Nanobody substitutions against a 3-hydroxyacyl-ACP dehydratase

The surface covered by the binder, a nanobody (VHH), was a patch of loops and strands with a little helix. It belonged to the target, 3-hydroxyacyl-ACP dehydratase from a Cyclobacteriaceae bacterium, whose sequence here may be one domain of the protein. All structures and effects on binding came from a prediction model and are presumably reasonable guesses, but none was measured.

Target sequence: MTAIENLIPQRAPMIMIDDLVVASADKAVTKYRVKKNNVFLTDNGYFNESGLVENIAQTAAAQAGYMAHVNGISPAVGFIAAINALEVYDLPCVNSTVETTVTVTNRVFDVVIIEGTVEQNEKLLCRCKMKIFIKPG

Starting binder: QVQLQESGGGLVQAGGSLRLSCAASGNIFGIPWIGWYRQAPGKEREFVAAINNLGITVYADSVKGRFTISRDNAKNTVYLQMNSLKPEDTAVYYCASDNHDYWGQGTQVTVSS

Backbone model:
Amino acid sequence: MTAIENLIPQRAPMIMIDDLVVASADKAVTKYRVKKNNVFLTDNGYFNESGLVENIAQTAAAQAGYMAHVNGISPAVGFIAAINALEVYDLPCVNSTVETTVTVTNRVFDVVIIEGTVEQNEKLLCRCKMKIFIKPG
Amino acid sequence: QVQLQESGGGLVQAGGSLRLSCAASGNIFGIPWIGWYRQAPGKEREFVAAINNLGITVYADSVKGRFTISRDNAKNTVYLQMNSLKPEDTAVYYCASDNHDYWGQGTQVTVSS
């Protein structure tokens, strides 16, 4: 498993994924344990909606970083261009672990369209569609 | 290449307000998060607040409800509005990218008791 800091540009405290556990050209899965000092925690200890969105976006970034690495090309930079549909059903609590799946549904030039889900204990917490703008850094 | 420059620091009484500016040269559109950090004498640098390209914000617990981060993409500038200032907010405040590759020179904020 490749260290996350080699796959995404974010550094503490902005890292929202721990491990890239599945990666292919069109799919990635990450795991993340919600840290006690996470900047997206609510006052009562839940990882908020903005954190879930960033977790999904960083999963897509990690996939792109991994694919760049295996193809021998320079890492790209990326950011959320649009969030088209976001449904949040529940929020994970501090110290719990979530599993995030990103599926690439389309690629047009510098834009990657993904569908993301966040799950915990076989329960769907969140789903969304995103457009991720990716360009050479 | 991005260069960041802070301004707006100064001396203020406790309970007062200041607005810091982080002016960027170069294209910050491709930098997901721009944030504010601060360092008091003898302490480690700590995170204050950050804002991404969509305007999503995040704050350290110590400043929630008192500080507001914003950005003006037309001016290529990120702001930190600091209200209800306390002596413990005294520090050098730095603007930085989320990958820590780009840092400003810092601006001093001093809050007198």

Numbering runs sequentially along each chain and follows no antibody scheme. Each candidate was made by substitution in the working design, the best binder up to that point, and compared with it.

Candidate 1. N27->E + W33->T + V58->I. In CDR1, N27 had grazed target K135, and W33 had lain against target M14, F40 and E54, hydrogen bonding to E54. V58 in CDR2 had touched target M14, V39 and F40. With these in place, the target was predicted to be engaged far worse. The binder could not be placed reliably. Losing the large tryptophan ring was a plausible cause, though not an isolated one.

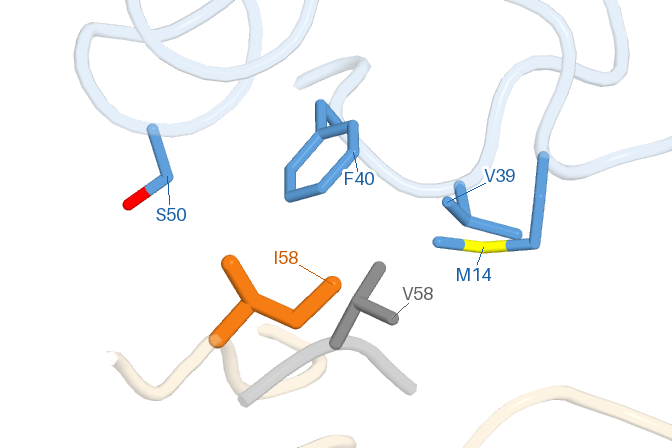
V58->I near target M14, V39, F40 and S50, with the old side chain gray, the new one orange and target residues blue. Here and below, any dashes link polar atoms that lie close in one sampled model; a bond that most other predictions lack is treated as absent in the text.

Candidate 2. N99->Y + H100->Y. In CDR3, N99 had rested on target P9, while H100 had touched target R11 and hydrogen bonded to the backbone of A12. The prediction for this pair was a large regression from the working design. No dependable binding geometry emerged, so the loop as it stood may not have accommodated the tyrosines.

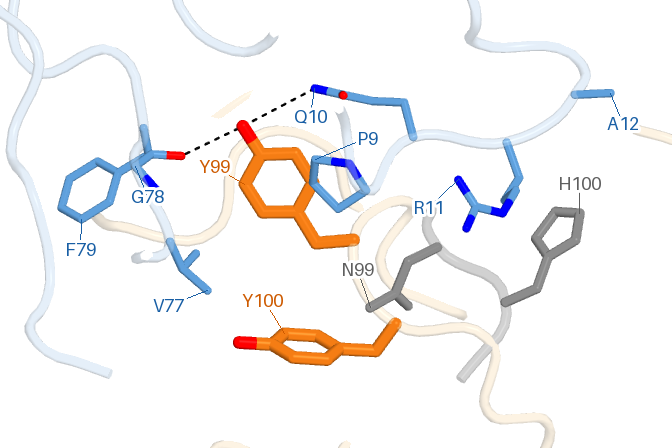
N99->Y + H100->Y beside target P9 to A12 and V77 to F79.

Candidate 3. P32->Q + N99->Y. P32 in CDR1 had sat against target F79, and N99 against target P9. Predicted binding went down. The binder's position was uncertain, leaving no contacts to show which substitution was responsible.

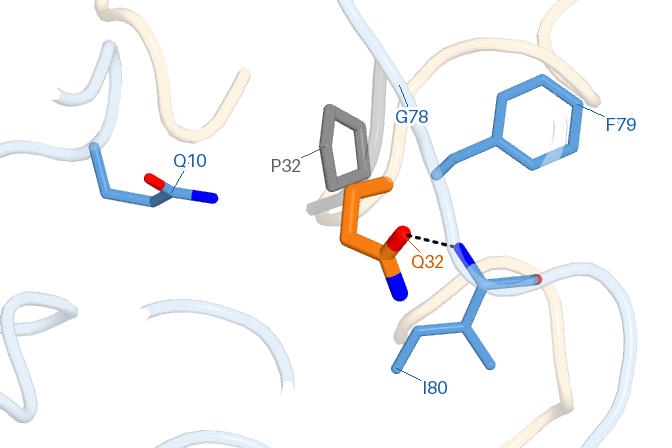
P32->Q near target Q10, G78, F79 and I80.

Candidate 4. G30->L + H100->Y. G30 in CDR1 had brushed target V77 and F79, and H100 had met target R11 and A12. Computed affinity turned out much lower, with no trustworthy placement. As in candidate 2, giving up the histidine's hydrogen bond may have contributed.

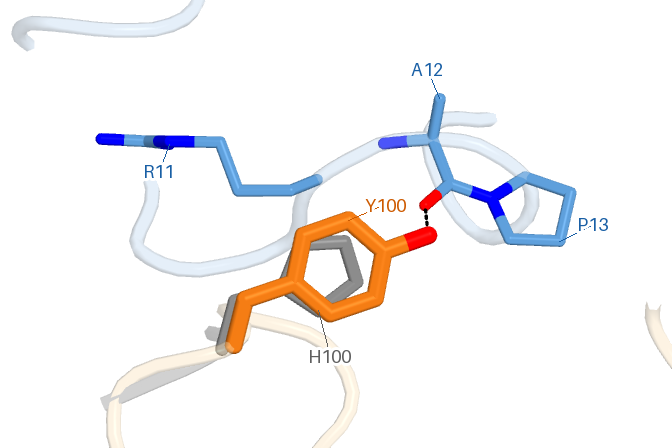
H100->Y beside target R11, A12 and P13.

Candidate 5. N27->R + Y59->R + N99->T. N27 and the CDR2 residue Y59 had only skimmed target K135 and V39, respectively, and N99 had touched target P9. The modelled binder engaged the target about as well as the working design, which was retained. Neither arginine found a lasting contact, while T99 still met P9. Apparently little had been lost or gained.

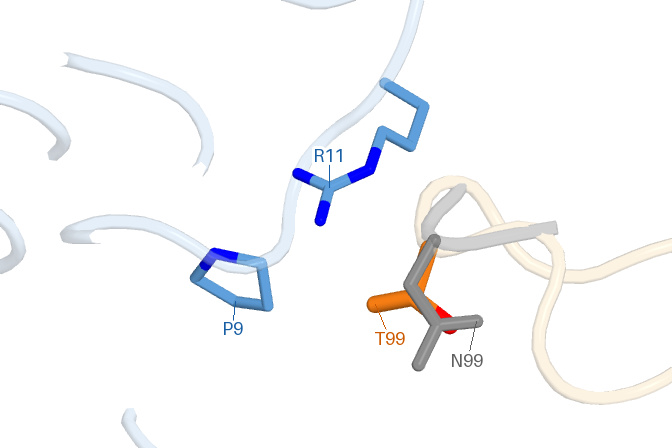
N99->T beside target P9 and R11.

Candidate 6. D98->F + N99->Y + H100->Y. D98 in CDR3 had touched target M14 and shared a backbone-to-backbone hydrogen bond with target R11. N99 had met target P9, and H100 target R11 and A12. The prediction was an improvement, and this became the working design.

F98 kept the backbone bond and covered target P13 as well as M14. Y99 spread over target P9, Q10 and V77 and hydrogen bonded to the backbone of G78. Y100 lay against target P9 and R11, bonding backbone to backbone with P9. Elsewhere, binder D101 reached target R11 and binder N53 left target F79. Only D98->F separated this candidate from candidate 2, so it made the difference in that setting. A phenyl ring probably suited the nonpolar proline and methionine better than a carboxylate, and may have seated the loop for the tyrosines.

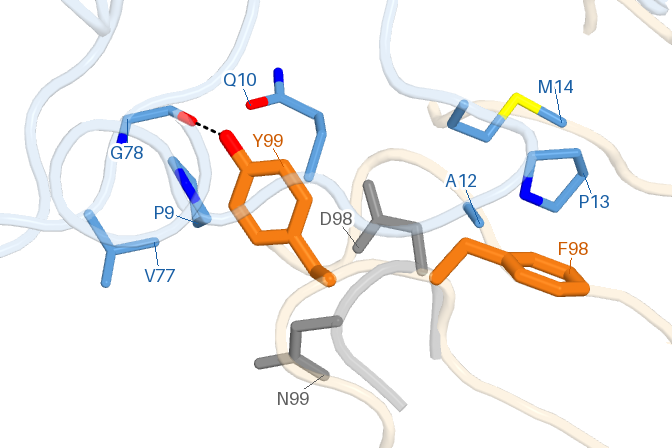
D98->F + N99->Y among target P9, Q10, P13, M14, V77 and G78.

Candidate 7. A50->R + L54->P. In CDR2, A50 had lightly touched target M14, and L54 had nestled against target I80 and I83. Predicted binding fell sharply, and the complex had no reliable arrangement. Arginine may have crowded a small space, or proline may have bent the loop away from the isoleucines.

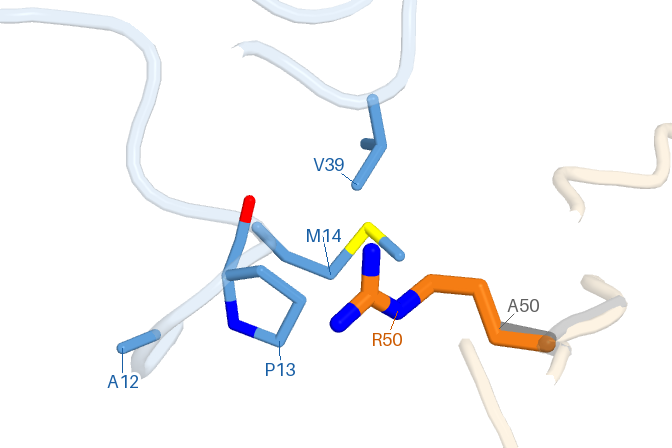
A50->R, overlaid on the earlier design's pose, near target A12, P13, M14 and V39.

Candidate 8. P32->Q. The proline had rested on target F79. Computed affinity was essentially unchanged, and the substitution was not kept. Q32 met the same ring, suggesting that this contact did not require proline.

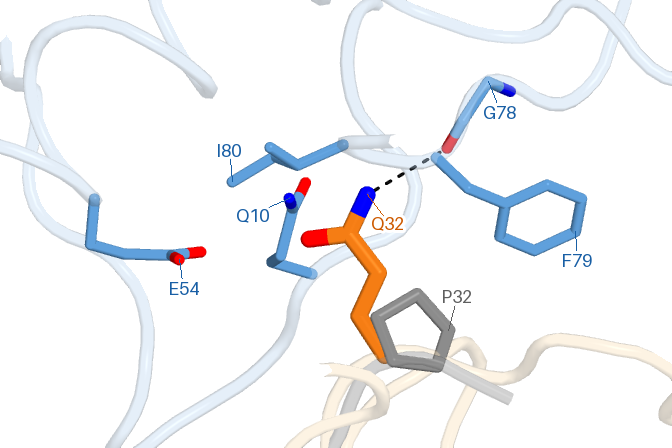
P32->Q near target Q10, E54 and G78 to I80.

Candidate 9. W33->K + A50->Y. W33 had bridged target M14, F40 and E54, and A50 had grazed target M14. With both in place, the target was predicted to be engaged far worse. No credible placement resulted. Lysine could in principle pair with the glutamate but offered no broad ring for the nonpolar neighbours, and tyrosine may have been too bulky.

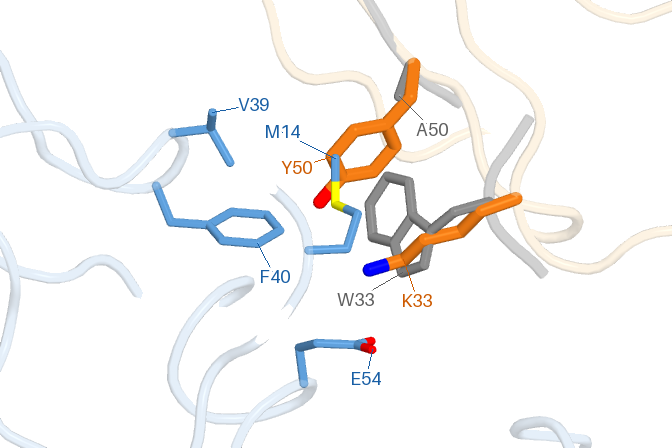
W33->K + A50->Y, overlaid on the earlier design's pose, near target M14, V39, F40 and E54.

Candidate 10. F29->T + W33->Y + I56->E. F29 in CDR1 had leaned on target F79, W33 had held target M14, F40 and E54, and I56 in CDR2 had skimmed target S50. The prediction was a large regression, with the binder's position unresolved. Keeping an aromatic ring at binder position 33 was not enough here, although either accompanying substitution could have been to blame.

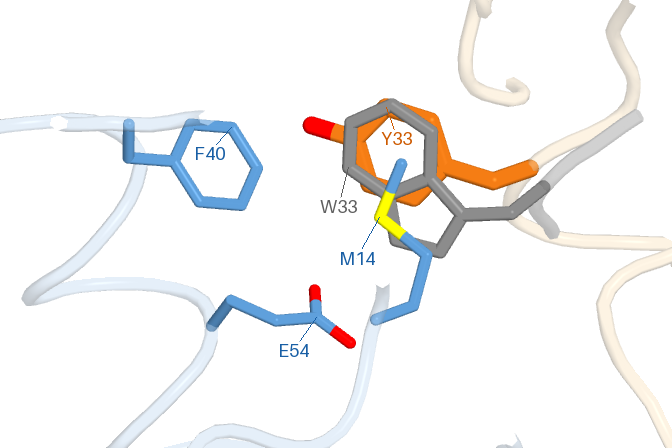
W33->Y beside target M14, F40 and E54.

Candidate 11. P32->Q + L54->I. P32 had touched target F79, and L54 target I80 and I83. Predicted binding went up, and both substitutions were carried forward. Q32 and I54 kept the same partners. Since P32->Q alone had been neutral, the gain pointed to L54->I, at least alongside Q32. Isoleucine's different branching may have fitted the target strand better, but the contacts did not show why.

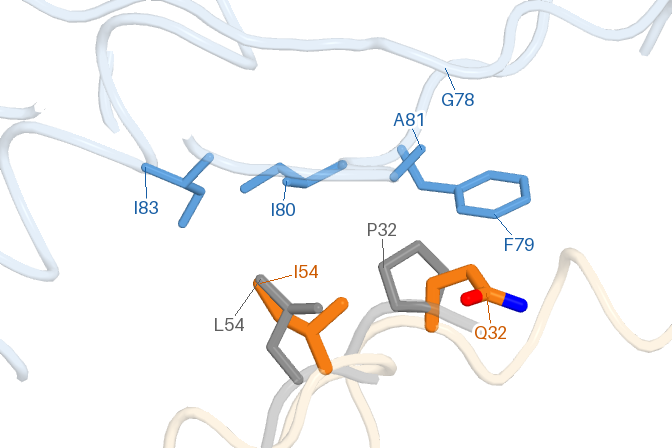
L54->I + P32->Q along target G78 to A81 and I83.

Candidate 12. W33->R. The tryptophan had lain against target M14, F40 and E54 and hydrogen bonded to E54. Computed affinity turned out much lower, and the binder could not be placed with confidence. This isolated the position and agreed with the threonine, lysine and tyrosine candidates. The site seemed to need indole's broad nonpolar face together with its hydrogen bond donor, which a positive charge could not replace.

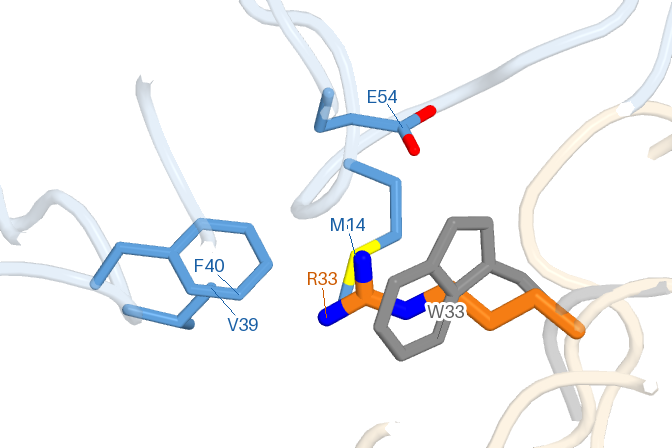
W33->R, overlaid on the earlier design's pose, near target M14, V39, F40 and E54.

Candidate 13. G30->L. By now the glycine had no persistent contact with the target. With leucine in place, the target was predicted to be engaged far better, and this became the working design. L30 only grazed target V77, too little to explain the gain. Replacing a flexible glycine may have steadied CDR1. Any such benefit depended on context, since candidate 4 had included the same substitution.

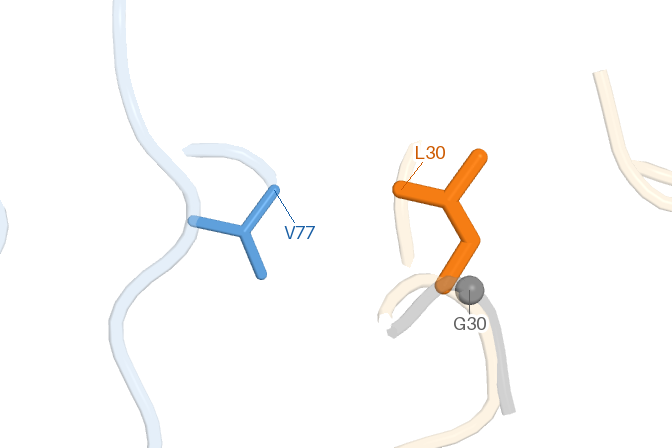
G30->L beside target V77.

Candidate 14. F98->Y + Y99->F. F98 had covered target P13 and M14 and bonded to the backbone of R11. Y99 had touched target P9, Q10 and V77, with hydrogen bonds to Q10 and the backbone of G78. The prediction was a large regression. Both rings kept their neighbours, and binder Y37 gained a hydrogen bond to the backbone of target A12, but F99 lacked the bonds to Q10 and G78. The missing hydroxyl was the likeliest cause, though the one added on Y98 could also have hurt.

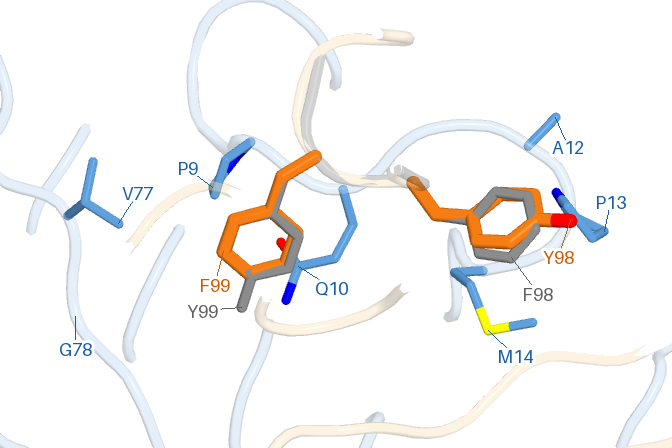
F98->Y + Y99->F among target P9, Q10, P13, M14, V77 and G78.

Candidate 15. N53->I + I54->Y + Y100->S. N53 in CDR2 had hydrogen bonded to the backbone of target I80, and I54 had met target I80 and I83. Y100 had lain on target P9 and R11, with a backbone bond to P9. Predicted binding dropped steeply, and no dependable pose was found. Removing a polar side chain, enlarging an aliphatic one and losing a ring could each have contributed.

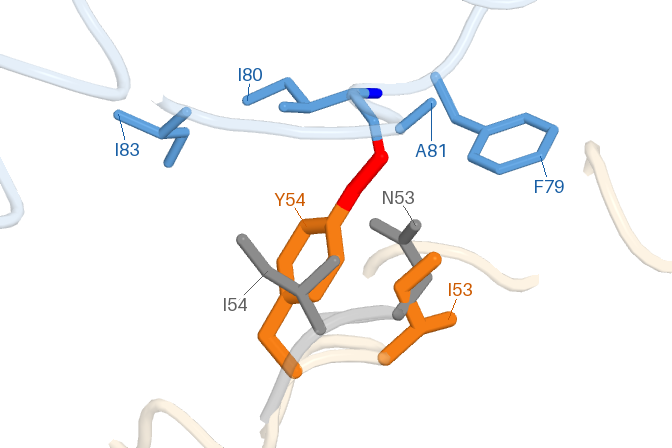
I54->Y + N53->I along target F79, I80, A81 and I83.

Candidate 16. Y100->W. The tyrosine had rested against target P9 and R11 and bonded to the backbone of P9. Computed affinity turned out lower. W100 kept its hold on P9 but left R11 for target V77 and G137. The larger ring apparently sat differently, and its new contacts did not make up for the arginine.

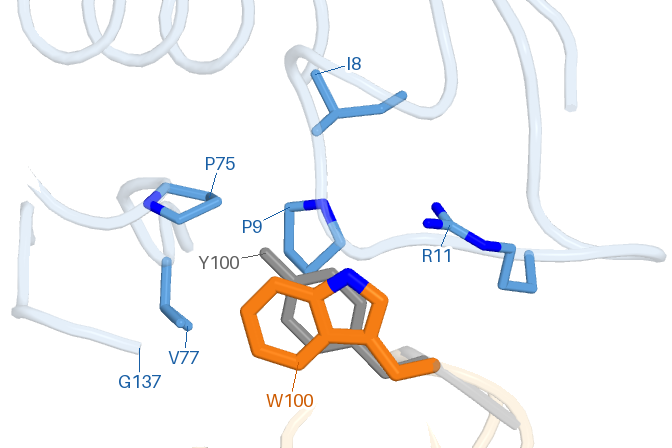
Y100->W among target I8, P9, R11, P75, V77 and G137.

Candidate 17. N27->S + F29->E + Y100->N. In the working design, N27 had hydrogen bonded to the backbone of target G137, F29 had touched target F79, K135 and P136, and Y100 had covered target P9 and R11. The modelled binder engaged the target far worse. S27 and E29 made no lasting contact, N100 only brushed P9 and R11, and binder Y99 lost its bond to target Q10. Binder L30 and N53 reached target F79, and Q32 bonded to the backbone of target G78, but these gains probably could not offset the lost rings and hydrogen bonds.

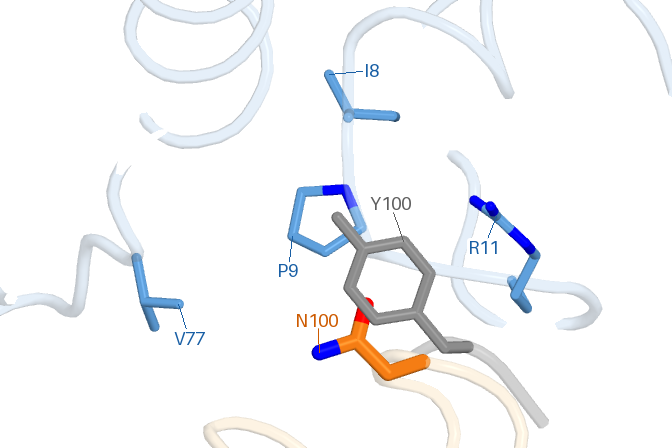
Y100->N near target I8, P9, R11 and V77.

Candidate 18. Y100->H. The tyrosine, which had lain against target P9 and R11, was returned to the starting residue. The prediction was a large regression. H100 kept its contact and backbone bond with P9, and hydrogen bonded to R11 instead of lying against it. Together with the tryptophan result, this suggested that a ring pressed against the arginine mattered in the aromatic CDR3, even though tyrosine had fared poorly alongside D98.

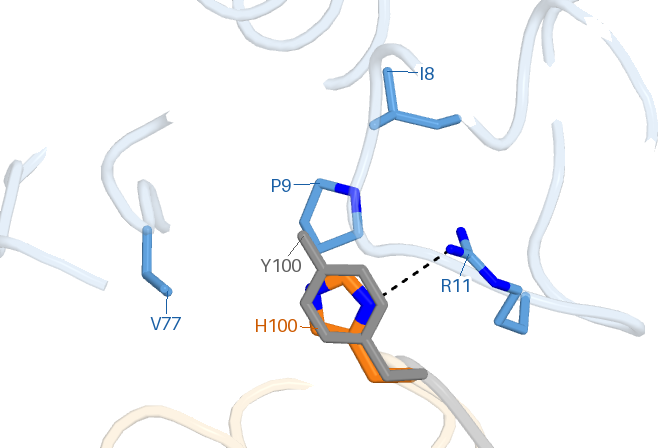
Y100->H near target I8, P9, R11 and V77.

The best design overall was candidate 13, carrying G30->L + P32->Q + L54->I + D98->F + N99->Y + H100->Y. It was predicted to bind far better than the starting binder, with a confidently modelled interface.

Final binder: QVQLQESGGGLVQAGGSLRLSCAASGNIFLIQWIGWYRQAPGKEREFVAAINNIGITVYADSVKGRFTISRDNAKNTVYLQMNSLKPEDTAVYYCASFYYDYWGQGTQVTVSS

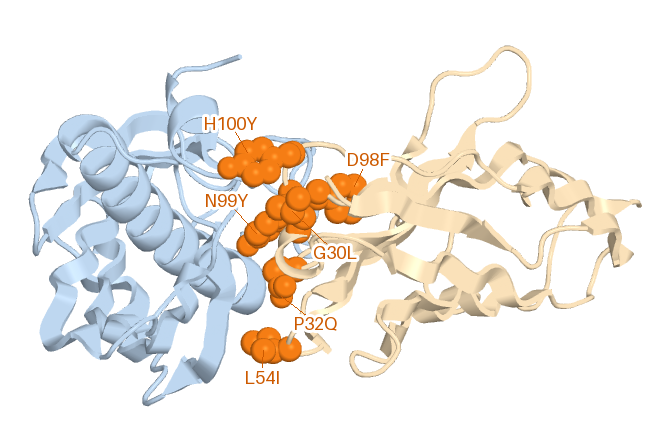
The whole final complex, with the target pale blue, the binder pale orange and side chains that differ from the start as orange spheres.

Against this target, the predictions favored an aromatic CDR3 along the target loop from P9 to M14. Binder F98 covered target P13 and M14, Y99 offered a ring and a hydroxyl near target Q10 and G78, and Y100 lay against target R11. The tyrosines paid off only in the company of F98. The predictions also favored tryptophan at binder position 33, facing target M14, F40 and E54, a branched aliphatic isoleucine at 54, facing target I80 and I83, and leucine at 30, for unclear reasons.

Binder F29 on target F79, and the hydrogen bonds from binder N27 and N53 to the target backbone, looked worth keeping, although none was tested alone. Binder F47 and V58 lay on the nonpolar patch around target V39, and position 32 accepted proline or glutamine. Binder D61 remained close to the like-charged target D43, an untested possible repulsion.

The predictions argued against replacing W33, or exchanging Y100 for tryptophan or histidine once CDR3 was aromatic. Less firmly, because these changes came in combinations, they disfavored removing the Y99 hydroxyl, adding bulk at binder position 50, and placing proline or tyrosine at binder position 54.